# Substitutions at the interface of a nanobody and a glyoxalase

The target is a glyoxalase from Streptomyces lydicus, possibly one domain of it: MTVLKTYARLWTEDLDRALPLLQQLTGAQLDLRLAFQDVELAALGNFLVIAGPAEERAKYAHASATVVVEDLDDLQTTLKAADATVTTPATAGPTGRFLYARHVDGAEIEYVEWAPELRRRLLGR

The starting binder is a nanobody (VHH) of 115 residues: QVQLVESGGALVQPGGSLRLSCAASGFTSRDYTLRWYRQAPGKEREWVAGMIILTGLTSYEDSVKGRFTISRDDARNTVYLQMNSLKPEDTAVYYCNVLSDDSYWGQGTQVTVSS

Backbone model:
């Protein structure tokens, strides 16, 4: 099981307002930008920015990070062995499959397995 | 370089059907979102439906659920909006929009639902 990328989550009303500072601070190019339902998502450096009306973005505020892993099934096995709780079972999402889990110490994290096409574009493998 | 071309707008009677097309070109990957918006005279442009091209996930505004269906033809790089059970309230200019590194808009196609 391998962690491929970790994103700290940020929440904002407007991506176009939020992204310029993050671009300046990271020196990075945008990894992706997608619309999903009533939110827009942008991944830049080690930030995942979730933008939309307050009610909509609040649905994502329970988790502090998004962690991309090589294999979500292997990750879930590791999490269960460590007594973490899967709070949202694995399902299809905007970039591949995802689940949410709360660790024993209370941290809640989104774990993502990217679709193969996206993984190849962003990581070259 | 990125180009979006809508087509299919027409005058139809209430209860009729219409299929809009959006041909998208100039994209180097499939990790973008294609959306349909509409704007009626004197109103703000409103979101109607969307598809995340990479995964095929779709979503719809409540007033069109069950009547409109978004689909795609990957061979033609084209996304469709099938509009059934059309009502006078659906009268608007319909716009294709793509969100990727930036937001891209087509020029719109007129749909008129009237007797």
């Amino acid at each position: 099981m391998t962690v491929l990328k970790t994103y700290a989550r940020l929440w904002t009303e407007d991506l176009d307002r939020a992204l310029p500072l993050l671009q300046q601070l990271t020196g990075a190019q945008l990894d992706l930008r997608l619309a999903f339902q009533d939110v827009e998502l942008a991944a830049l450096g080690n930030f995942l920015v979730i933008a939309g009306p307050a009610e909509e973005r609040a649905k994502y505020a329970h988790a502090s990070a998004t962690v991309v892993v090589e294999d979500l099934d292997d990750l879930q096995t590791t999490l269960k062995a460590a007594d973490a709780t899967v709070t949202t079972p694995a399902t299809a999402g905007p970039t591949g499959r995802f689940l949410y889990a709360r660790h024993v110490d209370g941290a809640e994290i989104e774990y993502v397995e990217w679709a193969p096409e996206l993984r190849r574009r962003l990581l070259g493998r | 370089q990125v180009q979006l071309v809508e087509s299919g707008g027409a005058l139809v009677q209430p209860g009729g059907s219409l299929r809009l097309s959006c041909a998208a070109s100039g994209f180097t990957s499939r990790d973008y979102t294609l959306r349909w918006y509409r704007q009626a005279p004197g109103k703000e442009r409103e979101w109607v439906a969307g598809m995340i091209i990479l995964t095929g996930l779709t979503s719809y505004e409540d007033s069109v659920k069950g009547r409109f269906t978004i689909s795609r033809d990957d061979a033609r790089n084209t996304v469709y909006l099938q509009m059934n059970s059309l009502k006078p309230e659906d009268t608007a200019v319909y716009y294709c929009n793509v969100l990727s590194d930036d937001s891209y808009w087509g020029q719109g196609t007129q749909v008129t639902v009237s007797s």

The target site centers on a strand from L32 to F36, followed by Q37 and the acidic D38 and E40. It also includes the segment A92 to T95 and a helix bearing E117, L118 and R121. Numbering is sequential along each chain and follows no antibody scheme.

All structures here are predicted, and binding outcomes are computed from them rather than measured. Each variant is built from and compared with the current lead, initially the starting design.

## R to Y at position 35

Binder R35, in CDR1, lies against target A35 and forms a salt bridge with E40. What happens with tyrosine here?

Predicted binding is reduced, and the lead stays. The variant has no reliable placement on the target. A likely reason is that neutral tyrosine cannot replace the charge pair with E40.

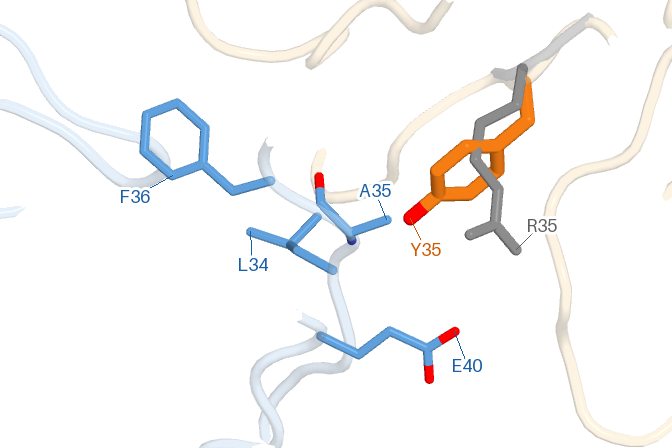
R to Y at position 35, overlaid on the earlier pose, with the old side chain gray, the new one orange and target residues, including A35 and E40, blue. In every panel, a dashed line is a polar contact in that particular model; the text counts only contacts that most of the models share.

## L to T at position 54

Binder L54, in CDR2, touches target A115, E117 and L118. How does the smaller, polar threonine fare?

The calculation disfavors it, leaving the binding geometry uncertain. Threonine probably offers too little nonpolar surface to cover the start of the helix.

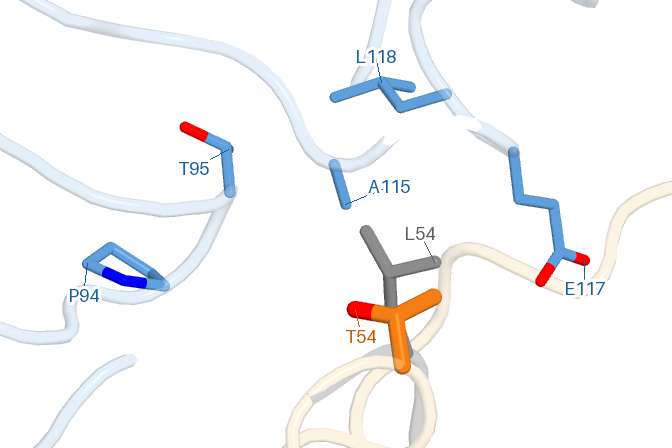
L to T at position 54, overlaid on the earlier pose near target A115, E117 and L118.

## S to Y at position 29 and R to Y at position 30

In CDR1, S29 grazes target R121, while R30 contacts target E117 and pairs with its charge. What do two tyrosines do?

Together they are predicted to be damaging, and no dependable complex emerges. Lost charge or added bulk could be responsible, but neither substitution is isolated.

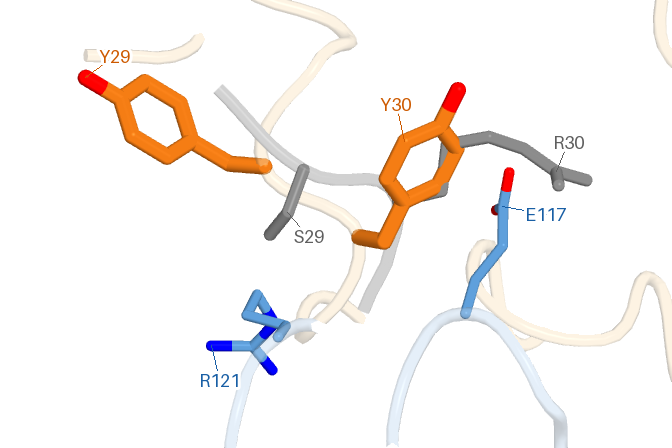
S to Y at position 29 and R to Y at position 30, with target E117 and R121.

## T to E at position 33 and L to Y at position 57

Binder T33, in CDR1, rests on target A35 and hydrogen-bonds to its backbone. L57, in CDR2, meets target F36 and G93. How do glutamate and tyrosine compare?

Predicted binding is reduced, with no settled pose. Glutamate may fit poorly against the strand, or tyrosine's hydroxyl may lack a partner. The starting design remains the lead.

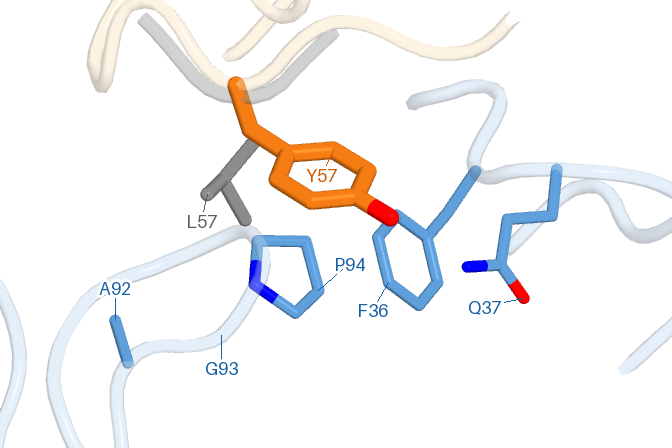
L to Y at position 57, overlaid on the earlier pose near target F36, G93 and P94.

## L to I at position 54 and D to E at position 101

Binder L54 meets target A115, E117 and L118, while D101, in CDR3, brushes target L30 and R33. What follows from two conservative substitutions?

The pair is predicted to be advantageous, and both are carried forward. I54 keeps E117 and L118, E101 only grazes R33, and binder framework residue W47 gains contact with target D38. Isoleucine's branching may suit the helix, though the credit cannot be divided.

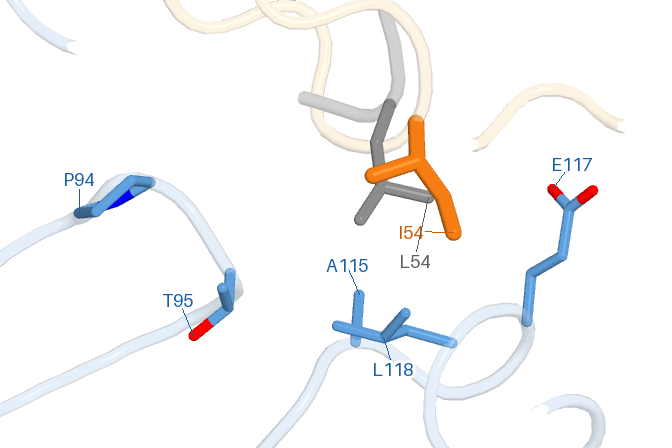
L to I at position 54, with target A115, E117 and L118.

## R to K at position 30 and L to E at position 99

Binder R30 pairs with target E117, and L99, in CDR3, lies across target R33, L34, A35 and E40. What is the effect of lysine and glutamate?

The calculation strongly disfavors the variant and cannot place it reliably. Lysine preserves the positive charge, so suspicion falls more on the new carboxylate near target E40, though it is not tested alone.

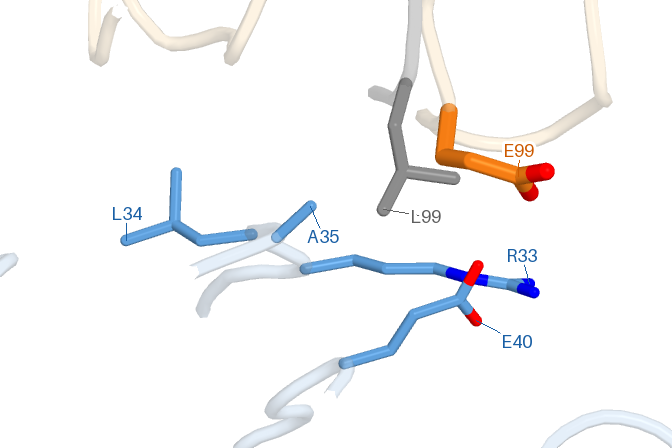
L to E at position 99, overlaid on the earlier pose near target R33 and E40.

## R to K at positions 30 and 35, and I to L at position 52

Binder R30 pairs with target E117, R35 engages target A35 and E40, and I52, in CDR2, touches target F36 and P94. How does swapping each for a close relative turn out?

Predicted binding is greatly reduced, and the pose is unresolved. Charge and hydrophobic character are preserved, suggesting that shape matters at one or more of these positions.

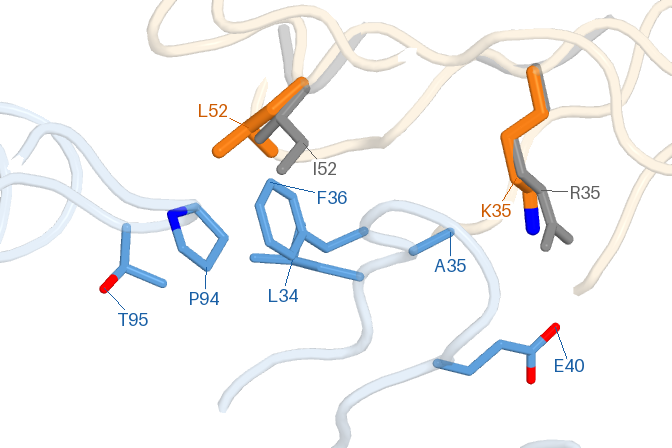
R to K at position 35 and I to L at position 52, overlaid on the earlier pose near target F36, E40 and P94.

## R to K at position 35

What if lysine replaces only binder R35, the partner of target A35 and E40?

This alone is predicted to be very damaging, leaving no trustworthy pose, and could account for the preceding result. Charge seems insufficient: arginine reaches farther, and its flat guanidinium group can donate hydrogen bonds in several directions.

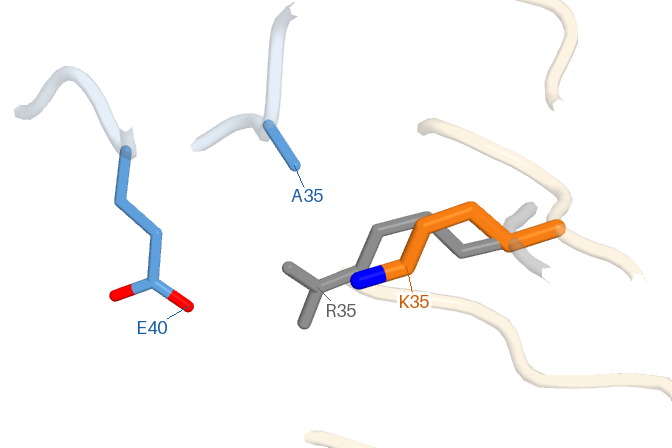
R to K at position 35, with target A35 and E40.

## S to R at position 59

Binder S59, in CDR2, sits against target Q37. What does a long, charged arginine do here?

It is strongly disfavored by the calculation, and the lead stands. With no clear placement to inspect, crowding near Q37 is only a plausible explanation.

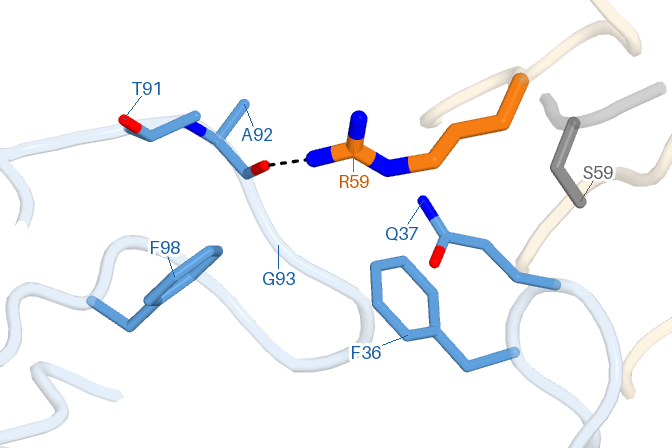
S to R at position 59, with target F36, Q37 and A92.

## L to F at position 57

Binder L57 touches target F36 and G93. How does phenylalanine compare?

Predicted binding is improved, and F57 joins the current lead. The ring keeps both contacts and adds target A92 and P94. Elsewhere, binder I54 reaches target R121 and T55 hydrogen-bonds to the P94 backbone, while binder W47 loses target D38 and I52 loses F36.

A broad nonpolar ring probably covers this patch better. The earlier tyrosine carries an extra hydroxyl and comes with a second substitution, so it is no clean test of a ring.

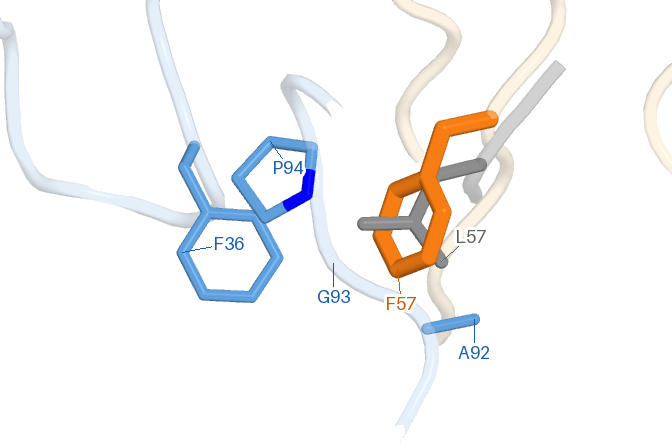
L to F at position 57, with target F36, A92, G93 and P94.

## S to A at position 59

Binder S59 now only skims target F36 and Q37. What happens when alanine removes its hydroxyl?

Predicted binding is sharply reduced, and the model finds no convincing arrangement. The faint contacts do not explain so large an effect. Since arginine is also disfavored, a small polar group may be needed.

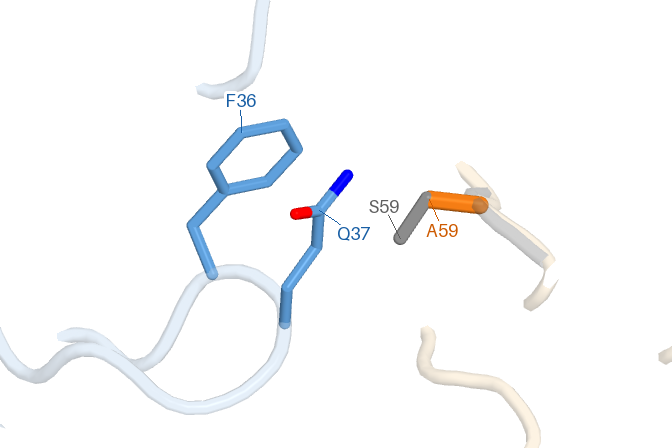
S to A at position 59, overlaid on the earlier pose near target F36 and Q37.

## D to L at position 31

Binder D31, in CDR1, lies against target R121 and forms a salt bridge with it. What comes of exchanging it for leucine?

The calculation favors the exchange, which is kept. L31 contacts target L32, L34 and R121, and this nonpolar packing may outweigh the salt bridge.

Other contacts shift. Binder S59 replaces R35 in hydrogen-bonding to the target Q37 backbone, and E101 meets target L30. Binder Y37 loses its hydrogen bond to target D38, and F57 leaves A92.

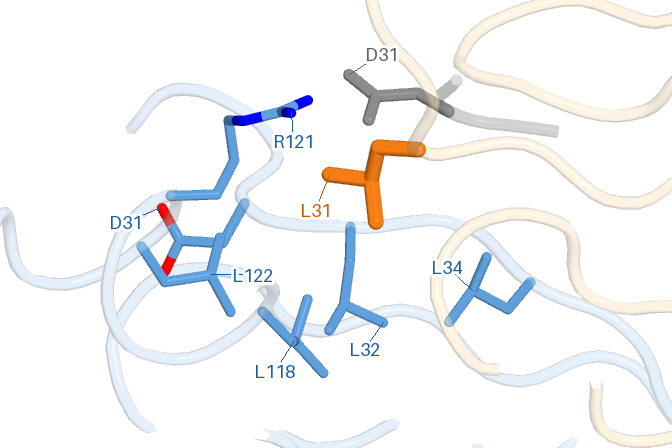
D to L at position 31, with target L32, L34 and R121.

## L to V at position 99

Binder L99 spans target R33, L34, A35 and E40. How does the shorter valine fare?

It is predicted to be advantageous and enters the current lead. V99 touches the same residues. Hydrogen bonds return from binder R35 to target Q37 and from binder Y37 to target D38, and F57 regains A92. The recent gains of binder S59 and E101 disappear. The smaller side chain may let its neighbors seat better.

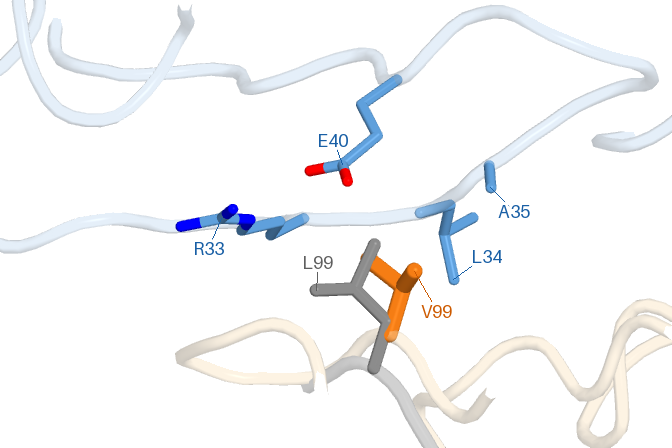
L to V at position 99, with target R33, L34, A35 and E40.

## R to D at position 30, L to M at position 34 and D to R at position 102

In the current lead, CDR1 residues R30 and L34 have no persistent target contact, while D102, in CDR3, lies near the like-charged target D16. What do two charge reversals and a methionine bring?

Predicted binding is improved, and all three are retained. D30 forms a salt bridge with target R121, R102 lightly touches target D16 and R33, and M34 makes no lasting contact. Better charge matching is a reasonable inference, though no single substitution can be credited.

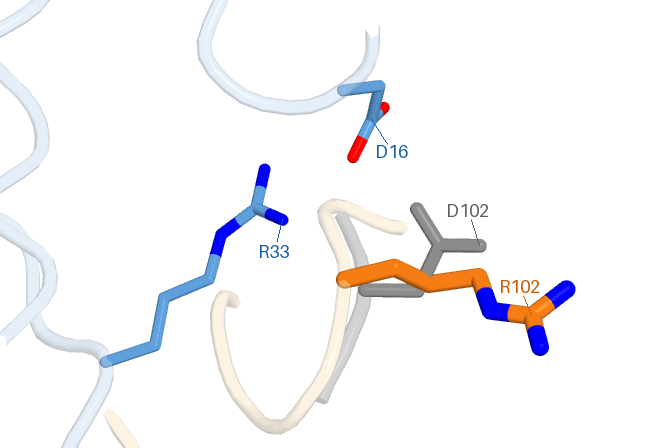
D to R at position 102, with target D16 and R33.

## V to L at position 99

Binder V99 contacts target R33, L34, A35 and E40. What does restoring leucine do in this new background?

It is predicted to be very damaging, so valine stays. Leucine reaches the same residues, but binder R35 loses its hydrogen bond to target Q37, and binder Y37 no longer rests against target D38. The extra bulk seems to displace neighboring contacts.

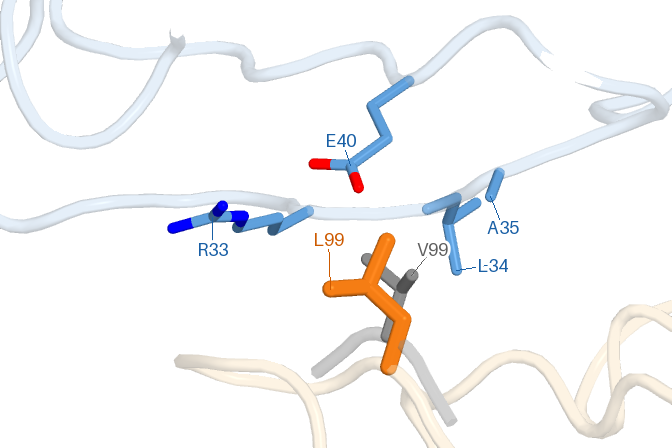
V to L at position 99, with target R33, L34, A35 and E40.

## R to H at position 35

Binder R35 now touches target A35, hydrogen-bonds to the Q37 backbone and pairs with E40. How does histidine perform?

The calculation strongly disfavors it. H35 touches A35 and bonds to its backbone but misses Q37 and E40. Binder T33 loses its hold on A35, and Y37 its hydrogen bond to target D38. Histidine is probably too short and too weakly basic.

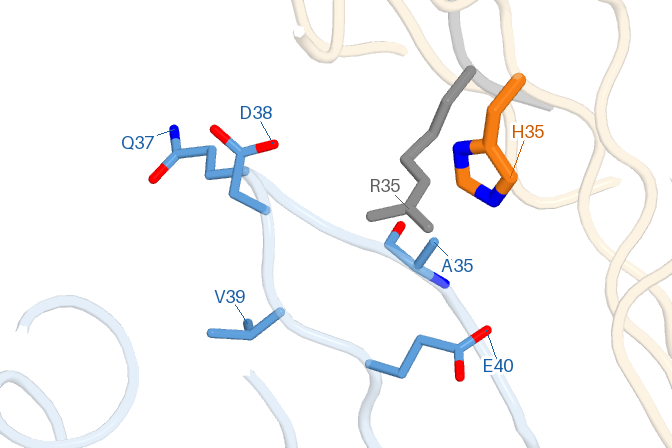
R to H at position 35, with target A35, Q37 and E40.

## T to V at position 33, S to L at position 59 and E to W at position 101

Binder T33 touches target A35 and bonds to its backbone, S59 grazes target F36 and Q37, and the E101 backbone bonds to target R33. What if all three become hydrophobic?

Predicted binding is greatly reduced, with no well-defined complex. Losing the hydroxyl at position 33 or 59 could matter, as could tryptophan's bulk, but their effects cannot be separated.

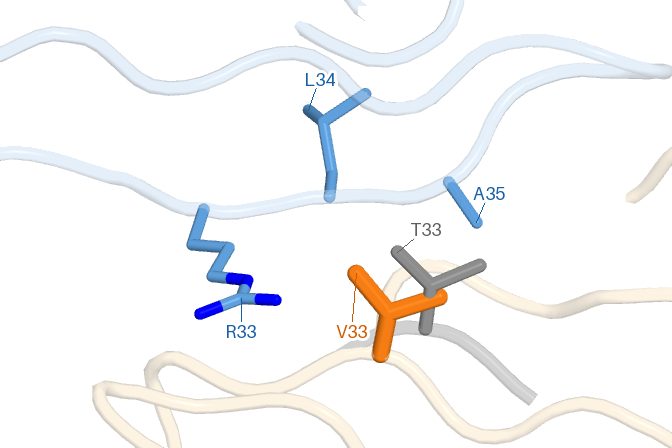
T to V at position 33, with target R33, L34 and A35.

## R to I at position 35

Binder R35 links target A35, Q37 and E40. What results from a nonpolar isoleucine?

The substitution is predicted to be highly damaging. I35 retains only A35, and binder Y37 and W47 both lose contact with target D38. Arginine's polar tip apparently helps hold this loop against the framework.

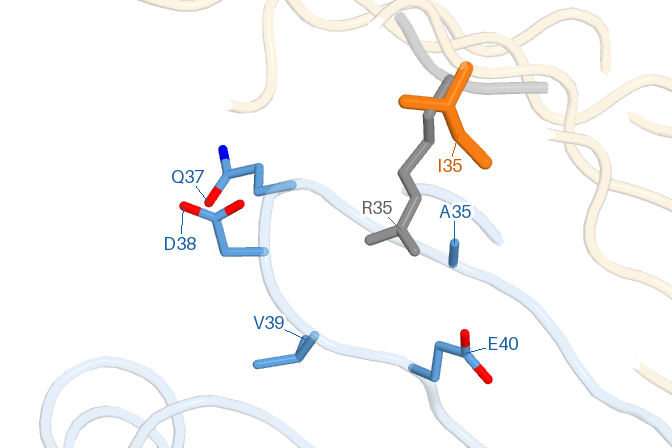
R to I at position 35, with target A35, D38 and E40.

## V to N at position 99

Binder V99 lies against target R33, L34, A35 and E40. How does the polar asparagine compare?

Predicted binding is much reduced, and the lead is kept. N99 touches A35 and E40 and hydrogen-bonds to E40, but loses R33 and L34. The new bond probably fails to repay the lost packing and the cost of burying an amide.

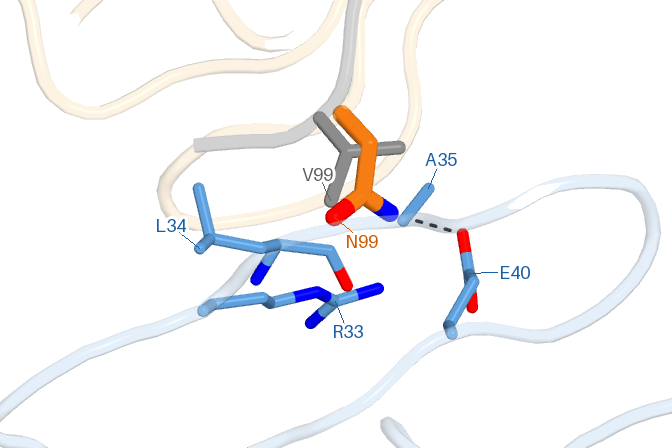
V to N at position 99, with target R33, L34, A35 and E40.

## The resulting design

The best design overall carries D30, L31, M34, I54, F57, V99, E101 and R102, and its predicted binding is greatly improved over the start, with a confidently modelled interface.

Its sequence is: QVQLVESGGALVQPGGSLRLSCAASGFTSDLYTMRWYRQAPGKEREWVAGMIIITGFTSYEDSVKGRFTISRDDARNTVYLQMNSLKPEDTAVYYCNVVSERSYWGQGTQVTVSS

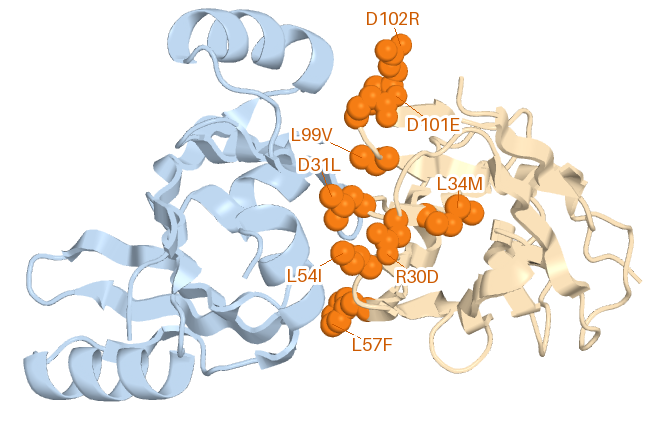
The whole final complex, with the target pale blue, the binder pale orange and side chains that differ from the start as orange spheres.

## What this target wants from a binder

Along the central strand, the predictions favor arginine at binder position 35, reaching target A35, Q37 and E40, and a compact nonpolar valine at 99. Supporting hydrogen bonds run from binder T33 to target A35, from the E101 backbone to R33, and from S103 to E40. Binder framework residues Y37 and W47 meet the target loop at D38.

Around this core, the calculation prefers hydrophobic binder residues: leucine at 31 against target R121, isoleucine at 54 on the helix, and phenylalanine at 57 over target F36 and A92 to P94, with binder I52 and T55 also meeting P94. An acid at 30 and a base at 102 appear to suit target R121 and D16, though that evidence, like that for isoleucine, comes from combined substitutions.

The predictions argue against replacing binder R35, even with lysine, against threonine at 54, and against larger or polar residues at 99. They also favor keeping serine at 59, despite its faint contact with the target.